# Binding the helical tail of an actinomycete phosphopantetheine-binding protein

The binder covered a leucine-rich surface on the C-terminal helices of a phosphopantetheine-binding protein from Actinomycetes. Acidic residues lined much of this surface, a pair of arginines stood at one end, and the target's N-terminus lay close by.

Target sequence: MTATETAVAAMWAELLGVTPGSVDDDFFELGGQSLTMVRFLARVQETYGIELPVDLLFTGDFTVAEAARAIDRGRLEAAGDTEIAALLTELESLSDEDVLALLAEED

The starting design, an 86-residue minibinder, met this surface with its first two helices: SPAEADEELDRKILALLQGYFDLLIVLAKKLRKRPGGREQLVEQYDKLAGRVERLGAEVKSPEIRREIDAILASMARFIAAELARQ

In silico complex, binder last:
């Protein structure tokens, strides 16, 4: 699981009383409802300062992975030019092997 | 187990490469108004898509590899449409 996926799973465990077993676990299949979804969106706003798009809720699947991707996209969209330039510089400095090694260590 | 470790790495690769497409979309929006922005966007596309292709080749799961191929195709269609906008 990525860092954002881990954070989403922890939020859902708190809100739903059930820890997701997989990034493919769906919010509503875990017992989520409209009220707990509103609380999740509020928690995301508090934690990341972003508003998730409401159409995410109507795409059919609302998994840990999809919520995490939506959060990461929102953070990129909110990022300033300096932050984006730093990210691009970091990506350019890493070889493919470096990237694979970092991914293997993320647990 | 080695099979579980391979699948976990494959999923992490997929998540990263989905992020590369998101980054390309954000870069396109930021660069549209800038002098030399089209050239910079193409340069970043080449770098990002190149890594998508190379890391996709490291993925062992055929299902995840197909998803990464779809990302690469979507990036190509996106950049073509973006360059056509003027």
């Amino acid at each position: 699981m990525t860092a954002t996926e881990t954070a989403v799973a922890a939020m859902w465990a708190e809100l739903l009383g059930v820890t997701p077993g997989s990034v493919d676990d769906d919010f509503f299949e875990l017992g989520g409802q409209s009220l707990t979804m509103v609380r999740f969106l509020a928690r995301v706003q508090e934690t990341y300062g972003i508003e998730l798009p409401v159409d995410l809720l109507f795409t059919g699947d609302f998994t840990v992975a999809e919520a995490a991707r939506a959060i990461d996209r929102g953070r990129l969209e909110a990022a300033g030019d300096t932050e984006i330039a730093a990210l691009l510089t970091e990506l350019e400095s890493l070889s493919d092997e470096d990237v694979l090694a970092l991914l293997a260590e993320e647990d | 187990s080695p099979a579980e470790a391979d699948e976990e790495l494959d999923r992490k690769i997929l998540a990263l490469l989905q992020g590369y497409f998101d980054l390309l979309i954000v870069l396109a929006k930021k660069l549209r108004k800038r002098p030399g922005g089209r050239e910079q966007l193409v340069e970043q596309y080449d770098k990002l898509a190149g890594r998508v292709e190379r890391l996709g080749a490291e993925v062992k799961s055929p299902e995840i590899r197909r998803e990464i191929d779809a990302i690469l195709a979507s990036m190509a269609r996106f950049i073509a449409a973006e360059l056509a906008r003027q």

Nothing here was measured: the structures were modelled, and every effect on binding was a computational judgment of the modelled interface. Each design was made by editing the parent sequence, meaning the best binder found up to that point, and was compared with it.

## The contact faces of both helices

The first design carried F21Y+D22T+L55I. Binder Phe21 had no lasting contact, Asp22 formed salt bridges with target Arg69 and Arg73, and Leu55 rested against target Asp96, Val99 and Leu100. After these edits, the binder was predicted to hold the target far more loosely than the parent sequence did, and it could not be placed reliably. Threonine lacks the charge to pair with arginine, and isoleucine branches closer to the backbone than leucine, so either edit may have contributed.

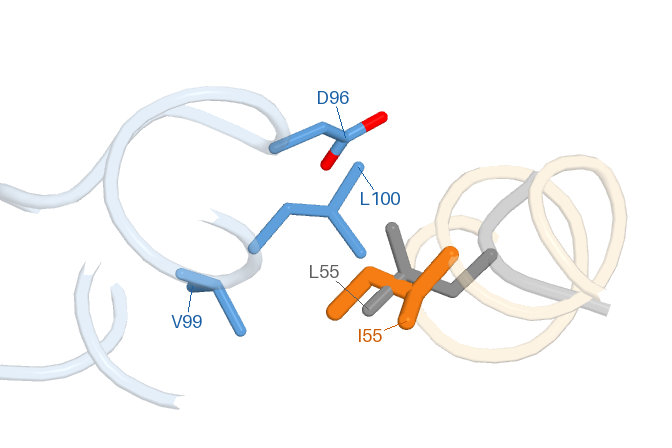
L55I overlaid on the parent's pose near target Asp96, Val99 and Leu100, with the old side chain gray, the new one orange and target residues blue. These views use one predicted model apiece and draw its polar contacts as dashes; the discussion ignores those that don't recur across predictions.

Next came K30R+Q44V+L55H. Binder Lys30 hydrogen-bonded to the backbone of target Ala79, paired with Asp81 and lay against Ile84. Gln44 met target Leu88, and Leu55 sat by Val99 and Leu100. Taking on these edits would, by prediction, bring a large loss of binding. No dependable complex emerged. A polar histidine may have suited the greasy patch poorly, although the three edits could not be judged separately.

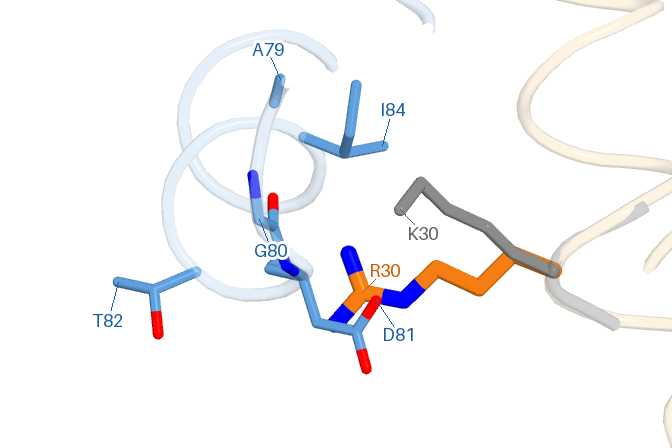
K30R overlaid on the parent's pose near target Ala79, Asp81 and Ile84.

In L16Y+V26L+L48F, binder Leu16 had only grazed target Val99 and Leu103, Val26 had rested on Leu76 and Glu77, and Leu48 had brushed Leu91. The sequence containing these edits bound far more loosely in the model, with no trustworthy placement. All three side chains grew, so crowding at the interface or within the binder was a plausible cause.

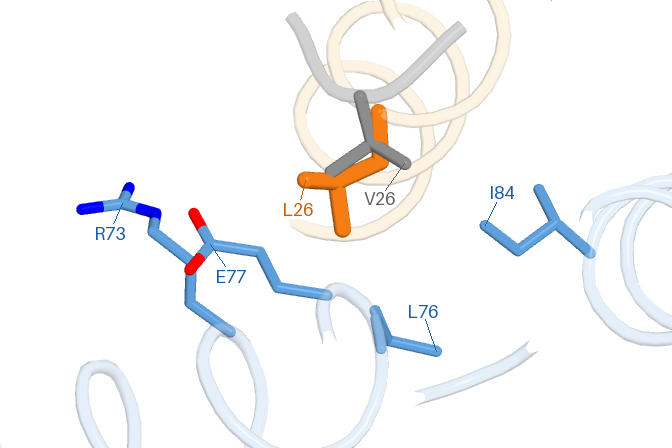
V26L beside target Arg73, Leu76, Glu77 and Ile84.

## Salt bridges and the acidic rim

R11S+L27M changed binder Arg11, the salt-bridge partner of target Asp24, and Leu27, which lay against target Leu88. The pair was predicted to disfavor complex formation. Met27 still reached Leu88, but Ser11 found no stable partner, and binder Lys12 lost its salt bridge to target Asp107. The missing charge pairs offered the simplest explanation, without ruling out a cost from methionine.

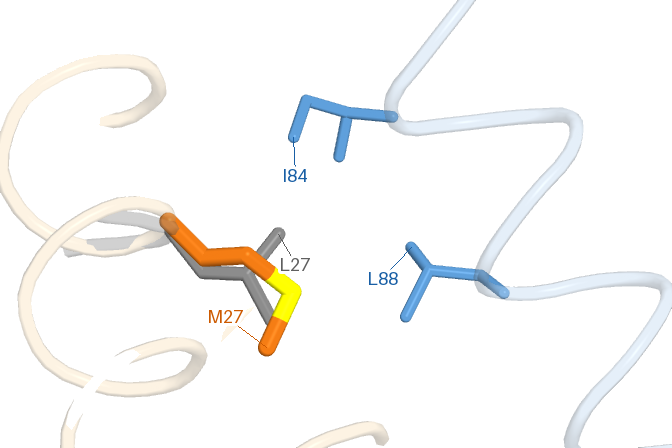
L27M beside target Ile84 and Leu88.

D22R+R51K altered binder Asp22, paired with target Arg69 and Arg73, and binder Arg51. The latter hydrogen-bonded to the backbone of target Leu91 and Leu94, formed a salt bridge with Asp96 and leaned on Val99. Afterwards the binder's computed hold was much looser than the parent's, and its position was uncertain. Arginine at position 22 would probably repel the target's arginines, while lysine cannot spread hydrogen bonds as widely as arginine's guanidinium group.

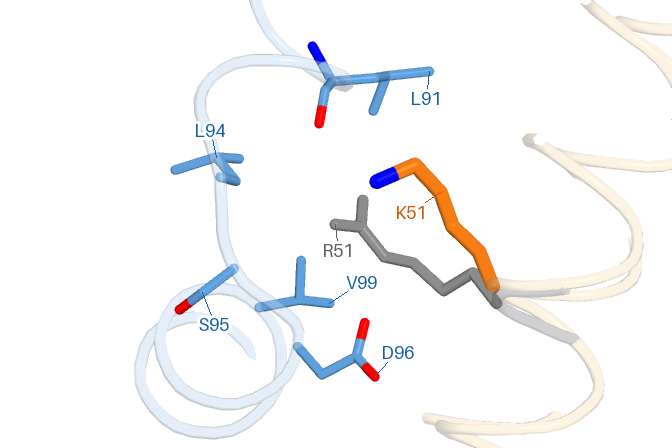
R51K overlaid on the parent's pose near target Leu91, Leu94, Asp96 and Val99.

In K12D+K30R, binder Lys12 had touched target Leu103, hydrogen-bonded to its backbone and paired with Asp107. Lys30 had engaged target Ala79, Asp81 and Ile84. The expected result was an improvement in binding, and this design became the parent sequence.

Arg30 kept the Asp81 salt bridge and hydrogen-bonded to the backbone of both Glu77 and Ala79. Asp12 stayed against Leu103 and hydrogen-bonded to the backbone of target Met1, while binder Glu8 and Leu9 gained contacts with Asp107. The added hydrogen bonding may have outweighed Asp12's closeness to the like-charged target Glu5, Glu106 and Asp107. Since K30R appeared here too, its earlier setback more probably arose from Q44V or L55H.

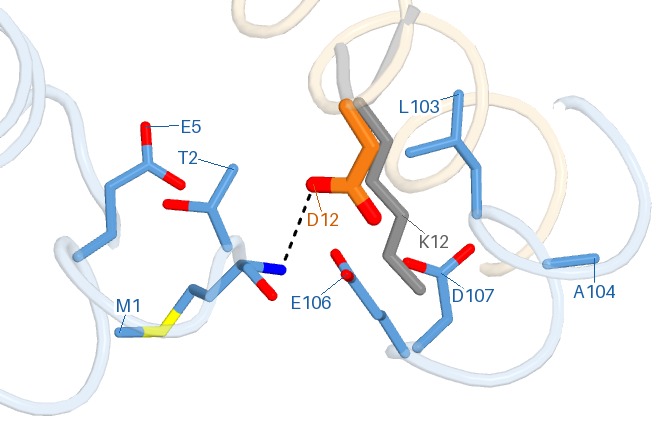
K12D among target Met1, Glu5, Leu103, Glu106 and Asp107.

## Around target Leu76, Leu88 and Leu91

K29Y+Q44H replaced binder Lys29, by then only skimming target Glu77, and Gln44, which rested on target Leu88. The sequence containing them was predicted to bind more tightly and was carried forward. Tyr29 had no persistent contact, but His44 kept Leu88 and added a hydrogen bond to target Glu92. Binder Leu23 also reached Leu88, and Arg30 bonded to the backbone of target Leu76. Histidine plausibly suited this boundary by offering a flat ring to the leucine and a donor to the glutamate, though it was never tested alone.

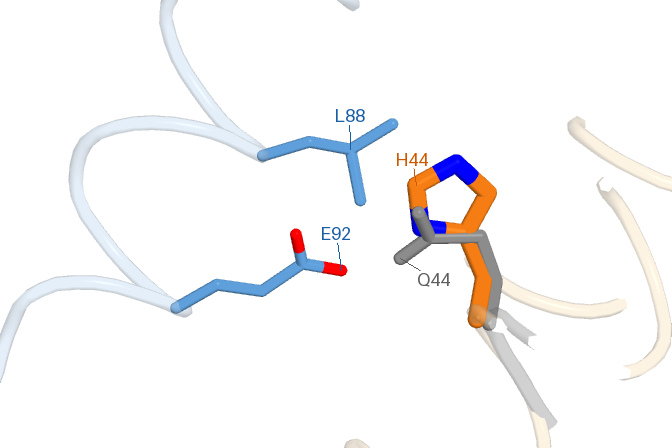
Q44H beside target Leu88 and Glu92.

Y20K+L27I+R51M changed binder Tyr20, which lay on target Leu91, Leu27, which lay on Leu88, and Arg51, with its bonds to the target backbone and Asp96. These edits were computed to disfavor complex formation strongly, leaving no credible arrangement. Methionine cannot supply arginine's polar bonds, and lysine would bring a charge up to a leucine, so there were several possible causes.

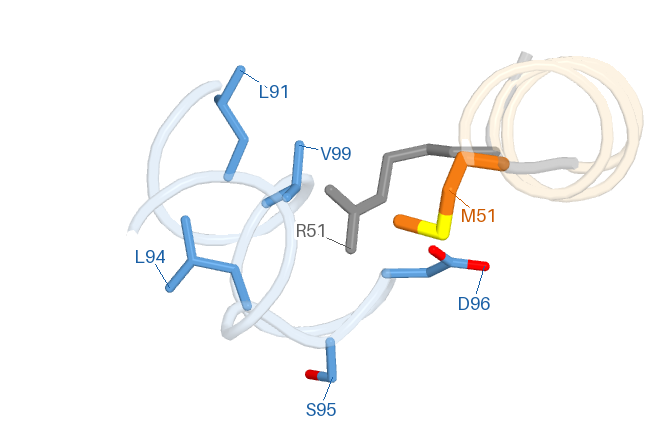
R51M overlaid on the parent's pose near target Leu91, Leu94, Asp96 and Val99.

In I13Q+L16I+R30N, binder Ile13 had nestled against target Leu100 and Leu103, and Leu16 had lightly touched Val99 and Leu103. Arg30 had tied the backbone of target Leu76, Glu77 and Ala79 to the binder while pairing with Asp81. After the edits, the modelled hold was far looser than the parent's, with no settled position. Glutamine probably made a poor partner for the leucines, and asparagine lacked arginine's reach and charge.

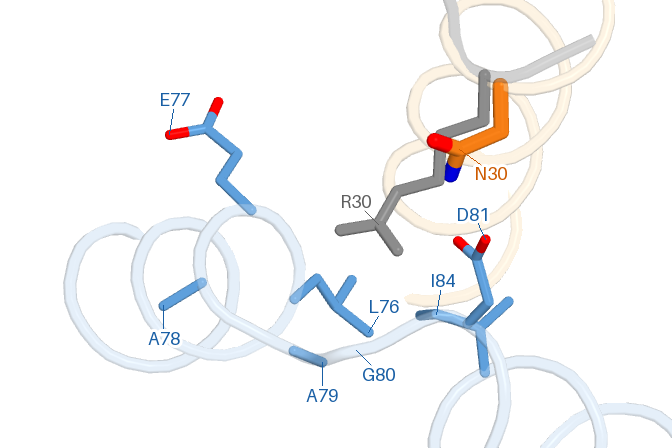
R30N overlaid on the parent's pose near target Leu76, Glu77, Ala79 and Asp81.

F21H+V26I+E43R involved binder Phe21, in faint contact with target Arg69, Val26, resting on target Leu76, and Glu43, which had no regular partner. Adopting these edits was predicted to improve binding, and the design became the new parent sequence.

Ile26 touched both Leu76 and Glu77, His21 remained marginal, Arg43 made no lasting contact, and binder Leu23 lost touch with target Leu87. Isoleucine may have filled the space better while keeping valine's branching, which the earlier leucine did not keep. E43R might also have helped at a distance on this acidic target, but no edit was isolated.

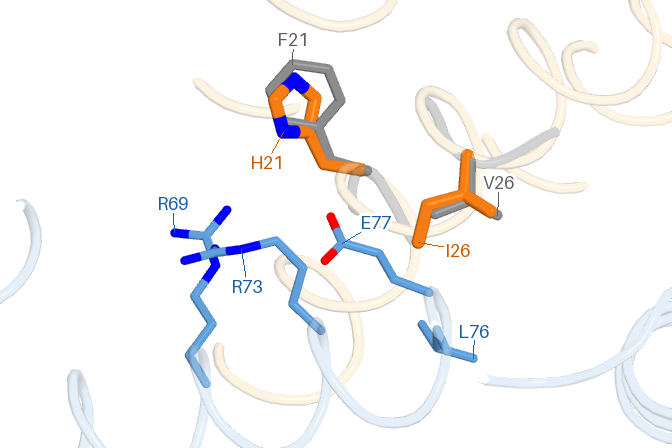
V26I and F21H near target Arg69, Arg73, Leu76 and Glu77.

## Along the first helix, from target Met1 to Leu91

A15H+Q18E changed binder Ala15, which grazed target Thr2 and Glu5, and Gln18, which lay against target Arg69. This sequence bound much more loosely in the prediction. His15 hydrogen-bonded to Glu5, but Glu18 lost Arg69 despite their opposite charges, and binder Glu8 and Asp12 both lost their bonds to the backbone of target Met1. The larger histidine may have displaced the target's N-terminus, costing more than its new bond returned.

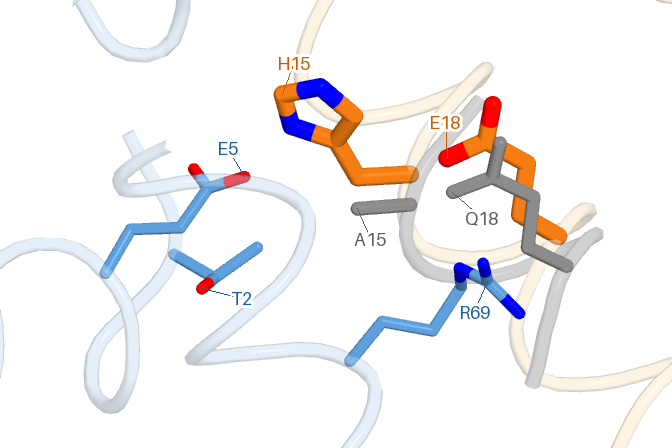
A15H and Q18E near target Thr2, Glu5 and Arg69.

D22E+L27H+R54H altered binder Asp22 at the target's arginine pair, Leu27 at target Leu88, and Arg54, which leaned on target Asp96 and formed a salt bridge with it. The combination was expected to disfavor complex formation heavily, and no reliable structure resulted. Glutamate kept the charge but changed its reach. The mostly neutral, polar histidines probably stood in poorly for both a hydrophobic contact and a salt bridge.

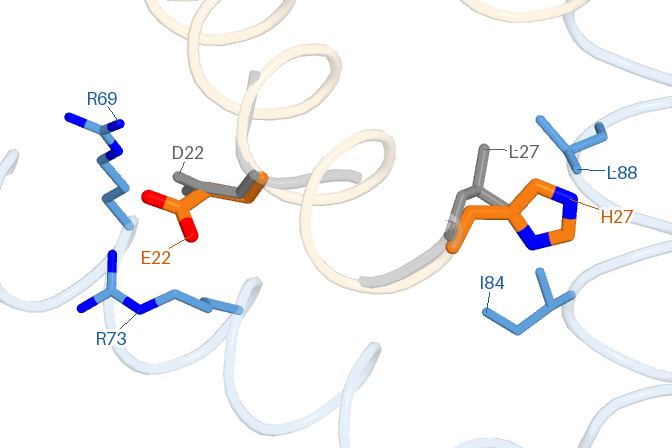
D22E and L27H overlaid on the parent's pose near target Arg69, Arg73, Ile84 and Leu88.

In E8D+R30T, binder Glu8 had hydrogen-bonded to the backbone of target Met1 and lain against the like-charged Asp107. Arg30 had held Asp81 and the nearby target backbone. After these edits, the binder was predicted to grip far more loosely than the parent sequence, and its location was unresolved. Both replacements were shorter and may have fallen short of their partners.

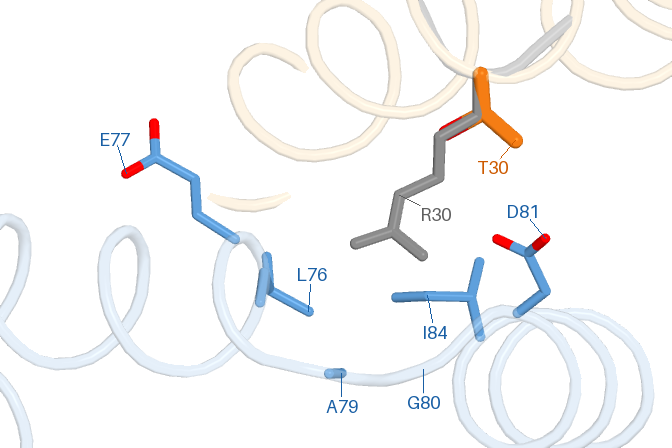
R30T overlaid on the parent's pose near target Leu76, Glu77, Ala79 and Asp81.

E8F+Q18N+R30M replaced binder Glu8, Gln18 and Arg30, which contacted target Met1, Arg69 and the Asp81 region respectively. The computed result was a large loss of binding, without a convincing complex. Methionine offered length but neither charge nor hydrogen-bond donors, which suggested that reach alone was insufficient at position 30. Phenylalanine likewise could not reproduce Glu8's hydrogen bond.

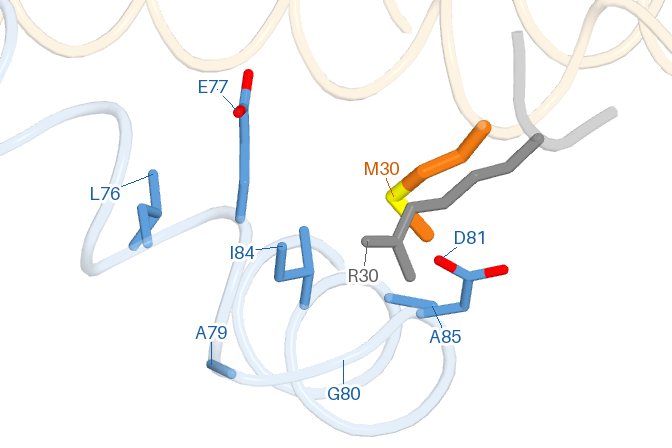
R30M beside target Leu76, Glu77, Ala79, Asp81 and Ile84.

R11Q+L27F+K47R changed binder Arg11, paired with target Asp24, Leu27, against target Leu88, and Lys47, which touched target Glu92 and formed a salt bridge with it. The sequence containing them was modelled as binding far more loosely.

Phe27 reached Ile84 as well as Leu88, and binder His44 and Glu58 gained contacts with target Glu92 and Leu100. However, Gln11 merely brushed target Val23, and Arg47 touched Glu92 without the salt bridge. The backbone bonds from binder Glu8 and Asp12 to Met1, and from Arg30 to Leu76, also disappeared. The extra packing apparently could not repay these polar losses.

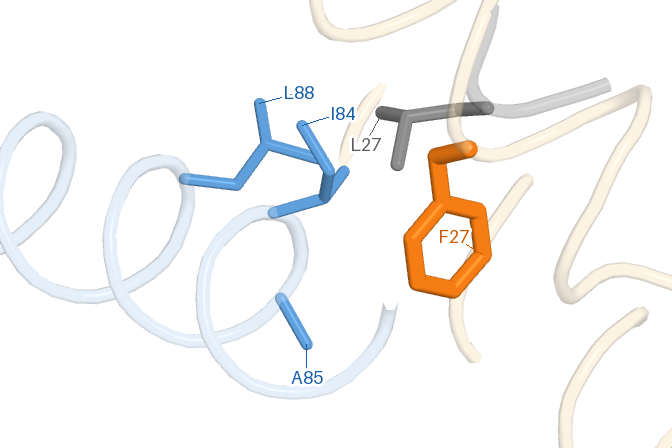
L27F beside target Ile84, Ala85 and Leu88.

Q18Y+Y20L replaced binder Gln18, against target Arg69, and Tyr20, against target Leu91. The pair was predicted to disfavor complex formation strongly. Tyr18 kept Arg69, but Leu20 hardly reached Leu91, and binder Arg51 slipped off target Val99. Binder Leu23 and Glu58 gained contacts with target Ile84 and Leu100. Losing the aromatic cover over Leu91 may have mattered, but the contacts did not fully explain so large an effect.

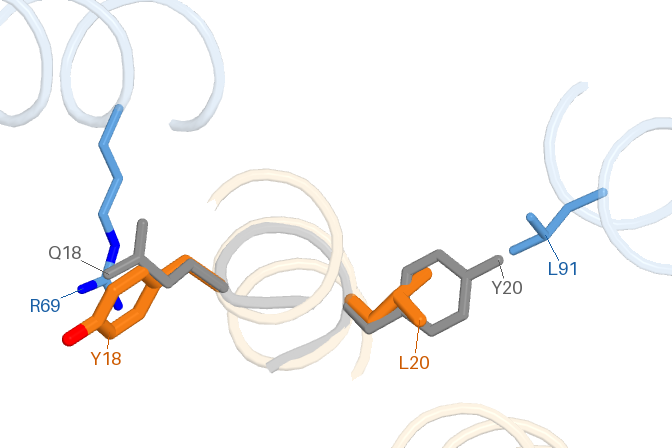
Q18Y and Y20L near target Arg69 and Leu91.

## The interface as a whole

The best design overall carried K12D+F21H+V26I+K29Y+K30R+E43R+Q44H. It was predicted to bind far better than the starting design, through a confidently modelled interface.

Its sequence: SPAEADEELDRDILALLQGYHDLLIILAYRLRKRPGGREQLVRHYDKLAGRVERLGAEVKSPEIRREIDAILASMARFIAAELARQ

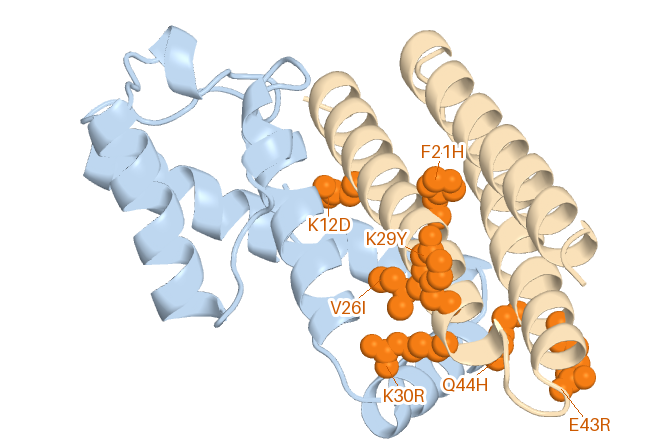
The final complex, with the target pale blue, the binder pale orange and the side chains that differ from the start shown as orange spheres.

Because every design combined edits, the preferences at individual positions remained inferences. The predictions favored a hydrophobic strip along the target's leucines: binder Leu9 and Ile13 at Leu103, Ile13 and Leu55 at Leu100, Tyr20 at Leu91, Leu23 and Ile26 at Leu76, and Leu23 and Leu27 at Leu88.

Around that strip, they favored arginine at binder positions 30 and 51, where one side chain could pair with a target aspartate and also bond to the target backbone. Binder Arg11, Lys47 and Arg54 answered target Asp24, Glu92 and Asp96, while Asp22 met Arg69 and Arg73, with Gln18 alongside. His44 bridged target Leu88 and Glu92, and binder Glu8 and Asp12 held the backbone of target Met1 despite the acids nearby.

The predictions argued against neutralizing or reversing the salt bridges of this final interface, putting polar groups into the hydrophobic strip, or adding bulk at binder positions 15, 16 and 48. Even conservative swaps at positions 22, 27, 47, 51 and 55 appeared only in designs with weaker predicted binding, so side-chain length and shape deserved as much care as charge.